Student: The target is the YbjN domain-containing protein from Henriciella: MRTIAALIIAASAAMTAMAEPITLREAMQEFRNRGAGQVEGVLLHGVPVIKGTIEEQAFTASMFQCDVPDYACRVVIARSCVDMMSIGAAEALQLANTYNLQIEPRGYALVSRASSGSASLCVQSRYDLGGDSVFDMSETFEWRETVTEFDEFINQARRSAVARNLLTN

The starting minibinder is: MKIKKEKKILKKKNGKTLYLEISDDSISIGLKDGDKEEVFELSPKSSKQEIKDQILFFEIELEF

Predicted complex (target, then binder):
């Protein structure tokens, strides 16, 4: 029975020694465990990329700071974009600025646009996964909550615009 | 007074140009590839890390 205390101490040290970056497959499973649907992984230009949905809202997550050749990575950057063609890029940026000025937004909002004329309002989150523990991934990985919060923010902005139009007409 | 708009080329590779453009209204990070251009428009008070993250996406595309 005296060895039980030594085993507990050794287990704590082993947990520290097992803190390491995650692979594409491991990250995909974490997204699934956190409510993502239709999770697929690809290697795009040598970068591991995850695609999926949160309650039908599409997202991508790109993995960085990867150890070659295993592609175990320390950074995940997840992004979800909503097409904002009806309001244009300048108004989308104003919405992004409004989101970012909240006291504690769950993510970071930006606008993505292409020369083809499309513009999207996006939310993004950076997750630092390596170093001390795989446990940090499972405890701080709030992507579902971030996408949900952002979707509610956009819906409130849309409802407010409709209400103002009805009241001024 | 002159509008404070500054465009800085960060890197050129494989026929592509990665640039940063800072104004009072926004921080723009763009990748130009011939006639194609992709731009991320950021809040003017964005942190260094947020700017670096957007640059990182385009640095990967420069290699191809």
């Amino acid at each position: 029975m005296r060895t039980i205390a030594a085993l507990i101490i050794a287990a704590s040290a082993a947990m520290t020694a097992m803190a390491e970056p995650i692979t594409l497959r491991e990250a995909m499973q974490e997204f699934r465990n956190r409510g993502a649907g239709q999770v697929e992984g690809v290697l795009l230009h040598g970068v591991p990329v995850i695609k999926g949905t949160i309650e039908e809202q599409a997202f991508t997550a790109s993995m960085f700071q990867c150890d070659v050749p295993d592609y175990a990575c320390r950074v995940v950057i997840a992004r979800s974009c909503v097409d904002m063609m009806s309001i244009g890029a300048a108004e989308a940026l104003q919405l992004a600025n409004t989101y970012n000025l909240q006291i504690e937004p769950r993510g970071y909002a930006l606008v993505s646009r292409a020369s083809s004329g499309s513009a999207s309002l996006c939310v993004q989150s950076r997750y630092d996964l390596g170093g001390d523990s795989v446990f940090d991934m499972s405890e701080t990985f709030e992507w579902r909550e971030t996408v949900t919060e952002f979707d509610e923010f956009i819906n409130q902005a849309r409802r407010s615009a409709v209400a103002r139009n009805l009241l001024t007409n | 007074m002159k509008i404070k708009k500054e465009k800085k080329i960060l890197k050129k590779k494989n026929g592509k140009t990665l640039y940063l453009e800072i104004s009072d209204d926004s921080i723009s990070i763009g990748l130009k590839d011939g006639d194609k251009e992709e731009v991320f428009e950021l809040s003017p008070k964005s942190s260094k890390q947020e700017i670096k993250d957007q640059i990182l996406f385009f640095e990967i595309e420069l290699e191809f």

Tutor: All structures and outcomes here are computed predictions, not measurements.

Student: Take serine in place of the binder's Glu41, and lysines in place of Leu56 and Phe64. Glu41 salt-bridges the target's Arg113; the others touch its Phe64 and His45, respectively. Does predicted affinity rise or fall?

Tutor: It falls sharply. No reliable complex emerges, so the cause is unclear, and the starting design stays.

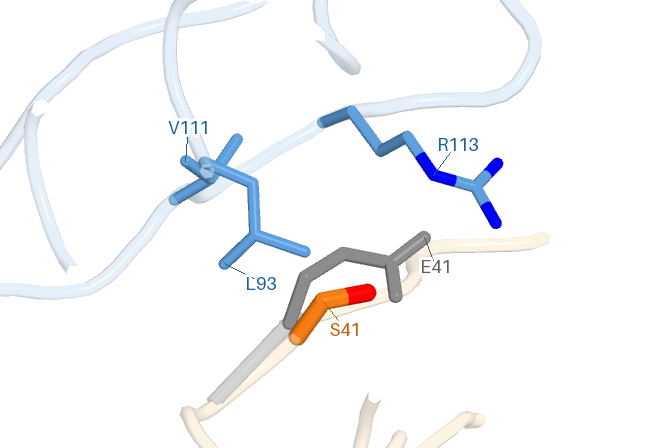
Serine (orange) in place of Glu41 (gray), overlaid on the earlier pose by the target's Leu93, Val111 and Arg113 (blue). Throughout, dashed lines are the polar contacts of just the one model drawn; the discussion ignores those that don't recur across predictions.

Student: Consider serine in place of Lys36, lysine in place of Glu41 and tryptophan in place of Phe57. Lys36 grazes the target's Ser115; helix residue Phe57 meets its Phe64, Ile77 and Arg79. What happens to modelled binding?

Tutor: It drops greatly. Trp57 shifts toward the target's Thr60 and Ser62, and Lys41 reaches its Leu93 but loses the salt bridge, perhaps repelled by Arg113.

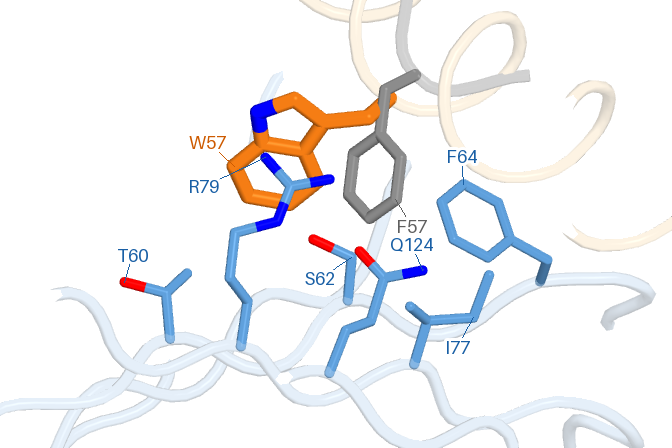
Tryptophan in place of Phe57, with the target's Thr60, Ser62, Phe64 and Arg79.

Student: Is predicted binding preserved with isoleucine in place of Phe40, glutamine in place of Pro44 and leucine in place of Glu50? Phe40 rests on the target's Arg79, Leu110 and Ser112, Pro44 brushes its Asn97, and Glu50 meets its Tyr108.

Tutor: No, it is much reduced, with no dependable pose to explain why.

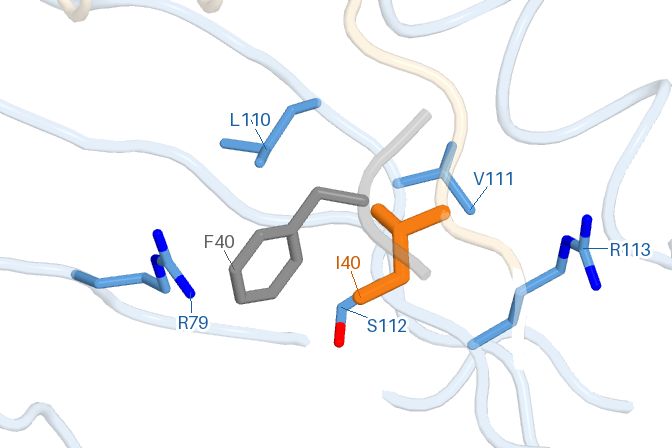
Isoleucine in place of Phe40, overlaid on the earlier pose by the target's Arg79, Leu110 and Ser112.

Student: Take glutamine in place of Phe40, alanine in place of Ser46 and asparagine in place of Gln54. Ser46 hydrogen-bonds to the target's Tyr108, Gln54 to its Arg79 and Gln124. Is this mutant predicted to be less sticky?

Tutor: No, stickier, and it becomes the best design so far. Gln40 hydrogen-bonds to the target's Arg79 and Ser112, and Asn54 holds Arg79 too. Ala46 loses its bond, but the binder's Ser43 gains a backbone bond to Tyr108. Neutral amides may suit this polar patch, though no replacement is tested alone.

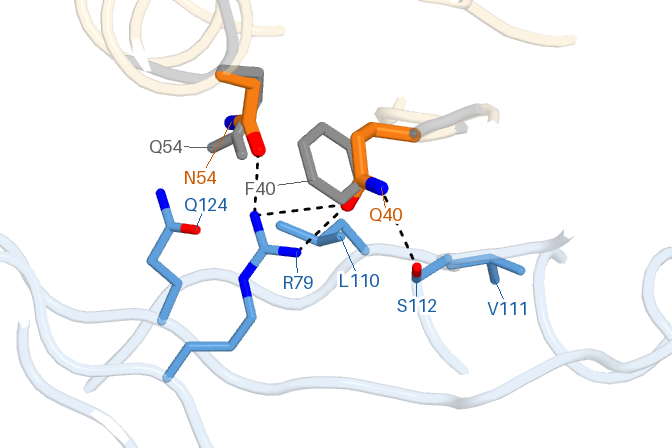
Glutamine in place of Phe40 and asparagine in place of Gln54, with the target's Arg79, Ser112 and Gln124.

Student: How does modelled binding compare with methionine in place of Asp25, tryptophan in place of Glu38 and asparagine in place of Glu41? Asp25 skims the target's Leu93 and Asn97, Glu38 its Arg113 and Ala114.

Tutor: It is far worse. Met25 and Trp38 make little contact, while Asn41 trades the salt bridge for a hydrogen bond to the target's Arg113, possibly a poor exchange.

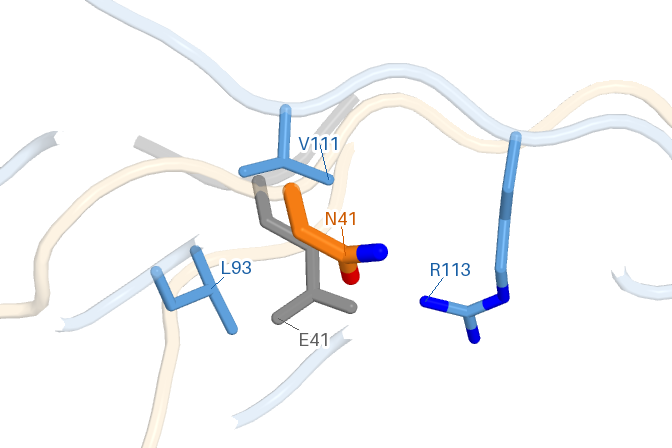
Asparagine in place of Glu41, with the target's Leu93, Val111 and Arg113.

Student: Are leucine in place of Glu38, phenylalanine in place of Leu42 and glutamate in place of Leu56 harmful or helpful? Those leucines contact the target's Tyr108 and Phe64, respectively.

Tutor: Very harmful, in prediction, with no trustworthy pose. A charge at binder position 56 may sit badly against an aromatic ring, as lysine might have earlier.

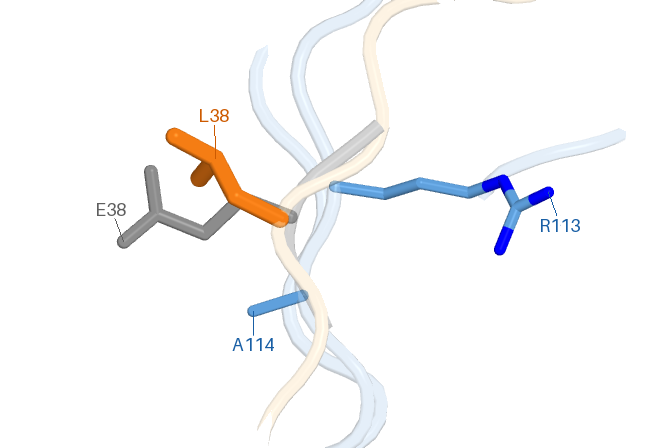
Leucine in place of Glu38, overlaid on the earlier pose by the target's Arg113 and Ala114.

Student: Do glutamine in place of Glu38, proline in place of Asp53 and valine in place of Ile60 gain or lose predicted affinity? Asp53 salt-bridges the target's Arg126; Ile60 touches its Val47.

Tutor: They lose a great deal, and placement becomes uncertain. Proline removes the charge and probably disrupts the binder's helix.

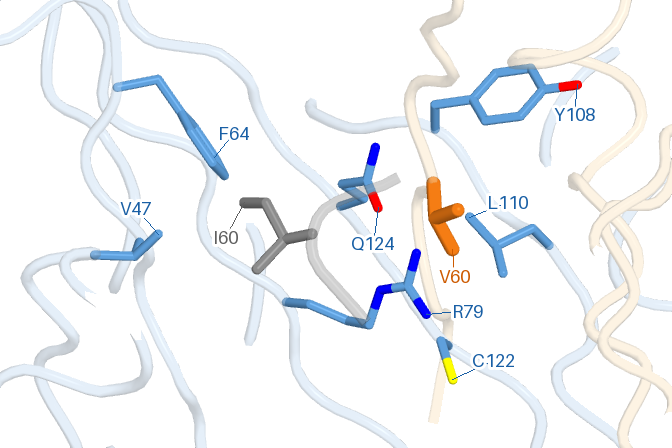
Valine in place of Ile60, overlaid on the earlier pose, with the target's Val47 and Phe64.

Student: Consider tryptophan in place of Gln49, leucine in place of Asn54 and methionine in place of Phe57. They currently meet the target's Arg126, Arg79, and Phe64 with Ile77, respectively. Is modelled binding raised or lowered?

Tutor: Lowered markedly. Trp49 and Met57 keep those partners, but Leu54 leans on the target's Leu110 and cannot hydrogen-bond to Arg79. That may matter, as may the bonds lost by the binder's Ser43.

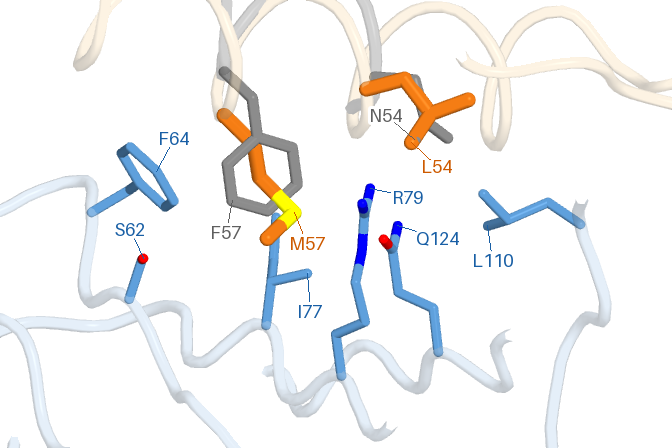
Methionine in place of Phe57 and leucine in place of Asn54, with the target's Phe64, Ile77, Arg79 and Leu110.

Student: Does predicted binding survive threonine in place of Asp35, aspartate in place of Ser43 and isoleucine in place of Asp53? Asp35 grazes the target's Ser115; Ser43 hydrogen-bonds to its Asn97, Asn100 and Tyr108.

Tutor: It declines steeply, leaving no convincing complex. Isoleucine cannot pair with the target's Arg126, one plausible cost.

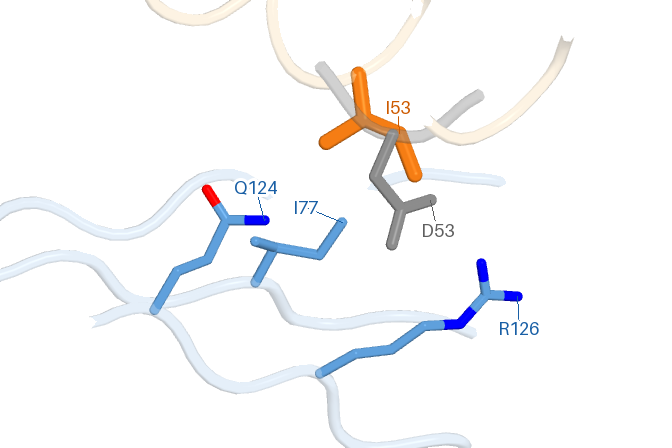
Isoleucine in place of Asp53, with the target's Ile77, Gln124 and Arg126.

Student: With isoleucine in place of Glu38, arginine in place of Asp53 and leucine in place of the binder's Phe64, beside the target's His45, should it be less sticky?

Tutor: Yes, far less in prediction. The pose is unresolved, but Arg53 would put a positive charge beside the target's positive Arg126.

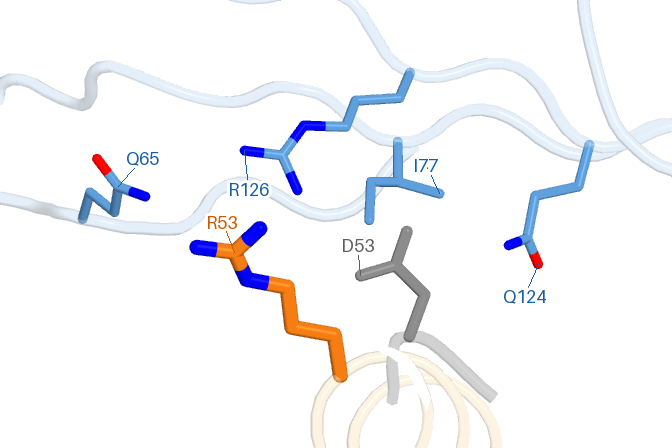
Arginine in place of Asp53, with the target's Ile77 and Arg126.

Student: How does modelled binding compare with methionine in place of Glu38, asparagine in place of Ser43, by the target's Asn97 and Asn100, and methionine in place of Ile60, by its Val47?

Tutor: Much worse. Asn43 keeps Asn97 but loses Asn100. Met60 extends to the target's Val49 and Ser62, while the binder's Phe57 leaves the target's Phe64. The longer side chain may unsettle the helix's fit.

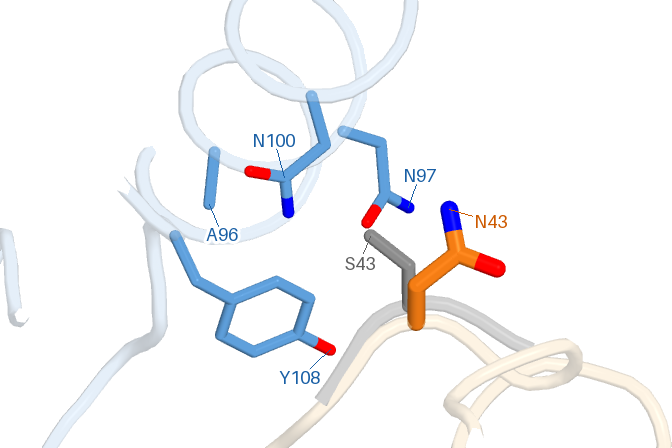
Asparagine in place of Ser43, with the target's Asn97, Asn100 and Tyr108.

Student: Do leucine in place of Glu21, arginine in place of Gln40 and methionine in place of Asn54 harm or help? Glu21 has no lasting contact; the others hydrogen-bond to the target's Arg79.

Tutor: They harm predicted binding severely, and no firm pose forms. Arg79 would presumably lose both partners and face a like charge.

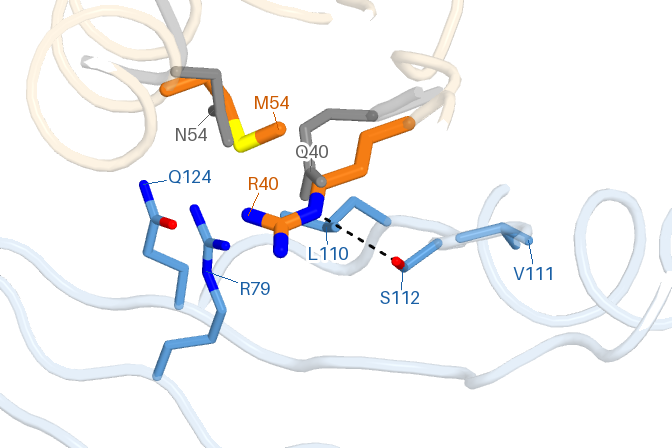
Arginine in place of Gln40 and methionine in place of Asn54, with the target's Arg79 and Ser112.

Student: Take aspartate in place of Glu38, isoleucine in place of Glu41 and glutamine in place of Glu50. Glu38 skirts the target's Arg113, Glu41 salt-bridges it, and Glu50 touches its Tyr108. Is predicted affinity gained or lost?

Tutor: Gained, making this the best design so far. Asp38 stays peripheral and Gln50 keeps Tyr108. Ile41 retains the backbone bond to the target's Val111 and now nestles against Leu93 and Val111. The salt bridge is dispensable here, perhaps because hydrophobic packing compensates.

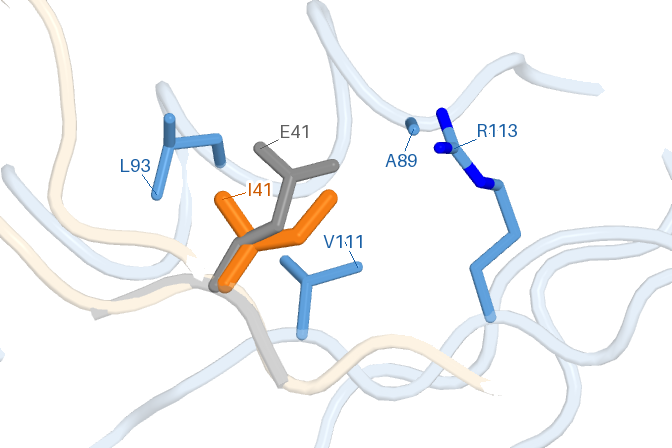
Isoleucine in place of Glu41, with the target's Leu93, Val111 and Arg113.

Student: Consider arginine in place of Gln40, valine in place of Ile41 and lysine in place of Leu42, a strand segment touching the target's Arg79, Val111 and Tyr108. How does modelled binding respond?

Tutor: It weakens greatly, and the strand slips. Arg40 takes over the backbone pairing with the target's Arg113, and Lys42 that with Val111, leaving Val41 hardly engaged. Repulsion from the target's Arg79 may contribute.

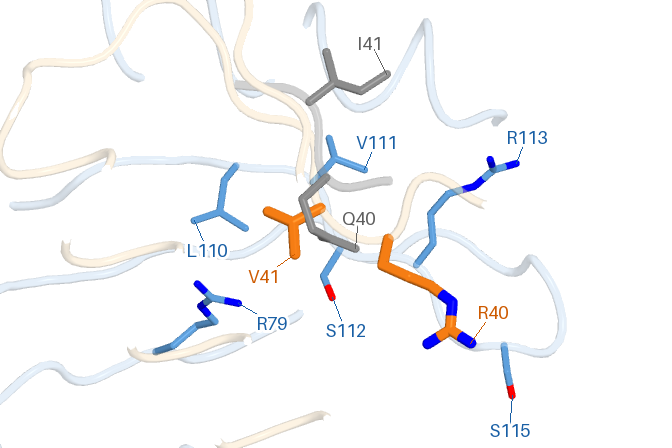
Arginine in place of Gln40 and valine in place of Ile41, the old binder overlaid on the new pose, with the target's Arg79, Val111 and Arg113.

Student: Is predicted binding preserved with glutamate in place of Lys52, isoleucine in place of Phe57 and glutamate in place of the binder's Phe64? Lys52 has no stable contact, Phe57 meets the target's Phe64 and Ile77, and the terminal phenylalanine its His45.

Tutor: Preserved and improved, so this becomes the best design so far. The new residues make little or no contact, and the binder's Ser43 loses its asparagine partners. However, Ile41, Leu42 and Ile60 gain the target's Arg113, Leu110 and Leu44, respectively. The binder may seat better, but the contacts don't reveal which replacement helps.

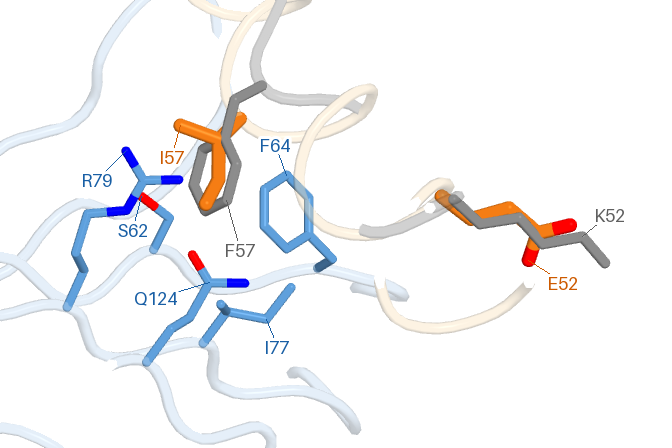
Isoleucine in place of Phe57 and glutamate in place of Lys52, with the target's Phe64, Ile77 and Arg79.

Student: Take serine in place of Lys36, glutamine in place of Ile41 and tyrosine in place of Asn54, near the target's Ser115, Leu93 and Arg79, respectively. Is this mutant predicted to be less sticky?

Tutor: Yes, much less. Gln41 hydrogen-bonds to the target's Arg113 but leaves Leu93; Tyr54 meets its Tyr108, Leu110 and Gln124 but releases Arg79. The new contacts apparently cannot repay those losses.

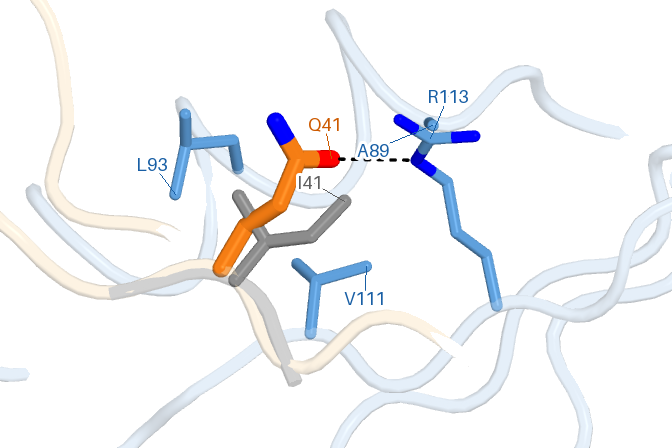
Glutamine in place of Ile41, with the target's Leu93, Val111 and Arg113.

Student: Which design is best overall?

Tutor: The one carrying Asp38, Gln40, Ile41, Ala46, Gln50, Glu52, Asn54, Ile57 and Glu64, predicted to bind far better than the start: MKIKKEKKILKKKNGKTLYLEISDDSISIGLKDGDKEDVQILSPKASKQQIEDNILIFEIELEE

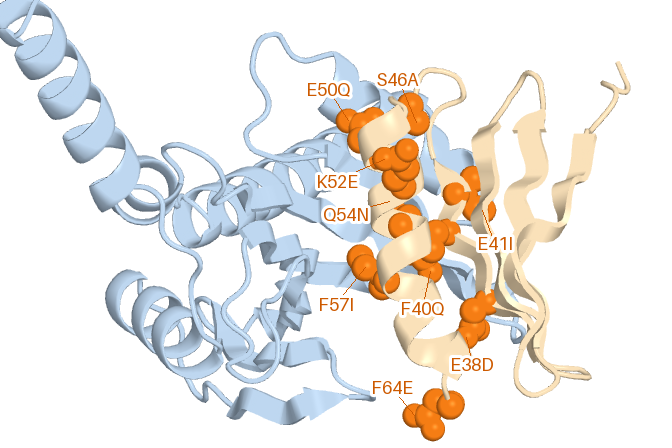
The final complex, target pale blue and binder pale orange, with changed side chains as orange spheres.

Student: What does this target want?

Tutor: The predictions favor a strand whose positions 37, 39 and 41 pair backbones with the target's Ser115, Arg113 and Val111. They favor isoleucine at 41 against the target's Leu93, leucine at 42 against its Tyr108 and Leu110, and neutral amides at 40 and 54 for its Arg79. On the helix, they favor aspartate at 53 for the target's Arg126, and aliphatic side chains at 56 and 60 for its Phe64, Val47 and Leu44.

They disfavor arginine at 40 or 53, polar residues in place of Ile41, large hydrophobic ones at 54 and charges at 56. Because replacements always come in groups, each preference remains an inference.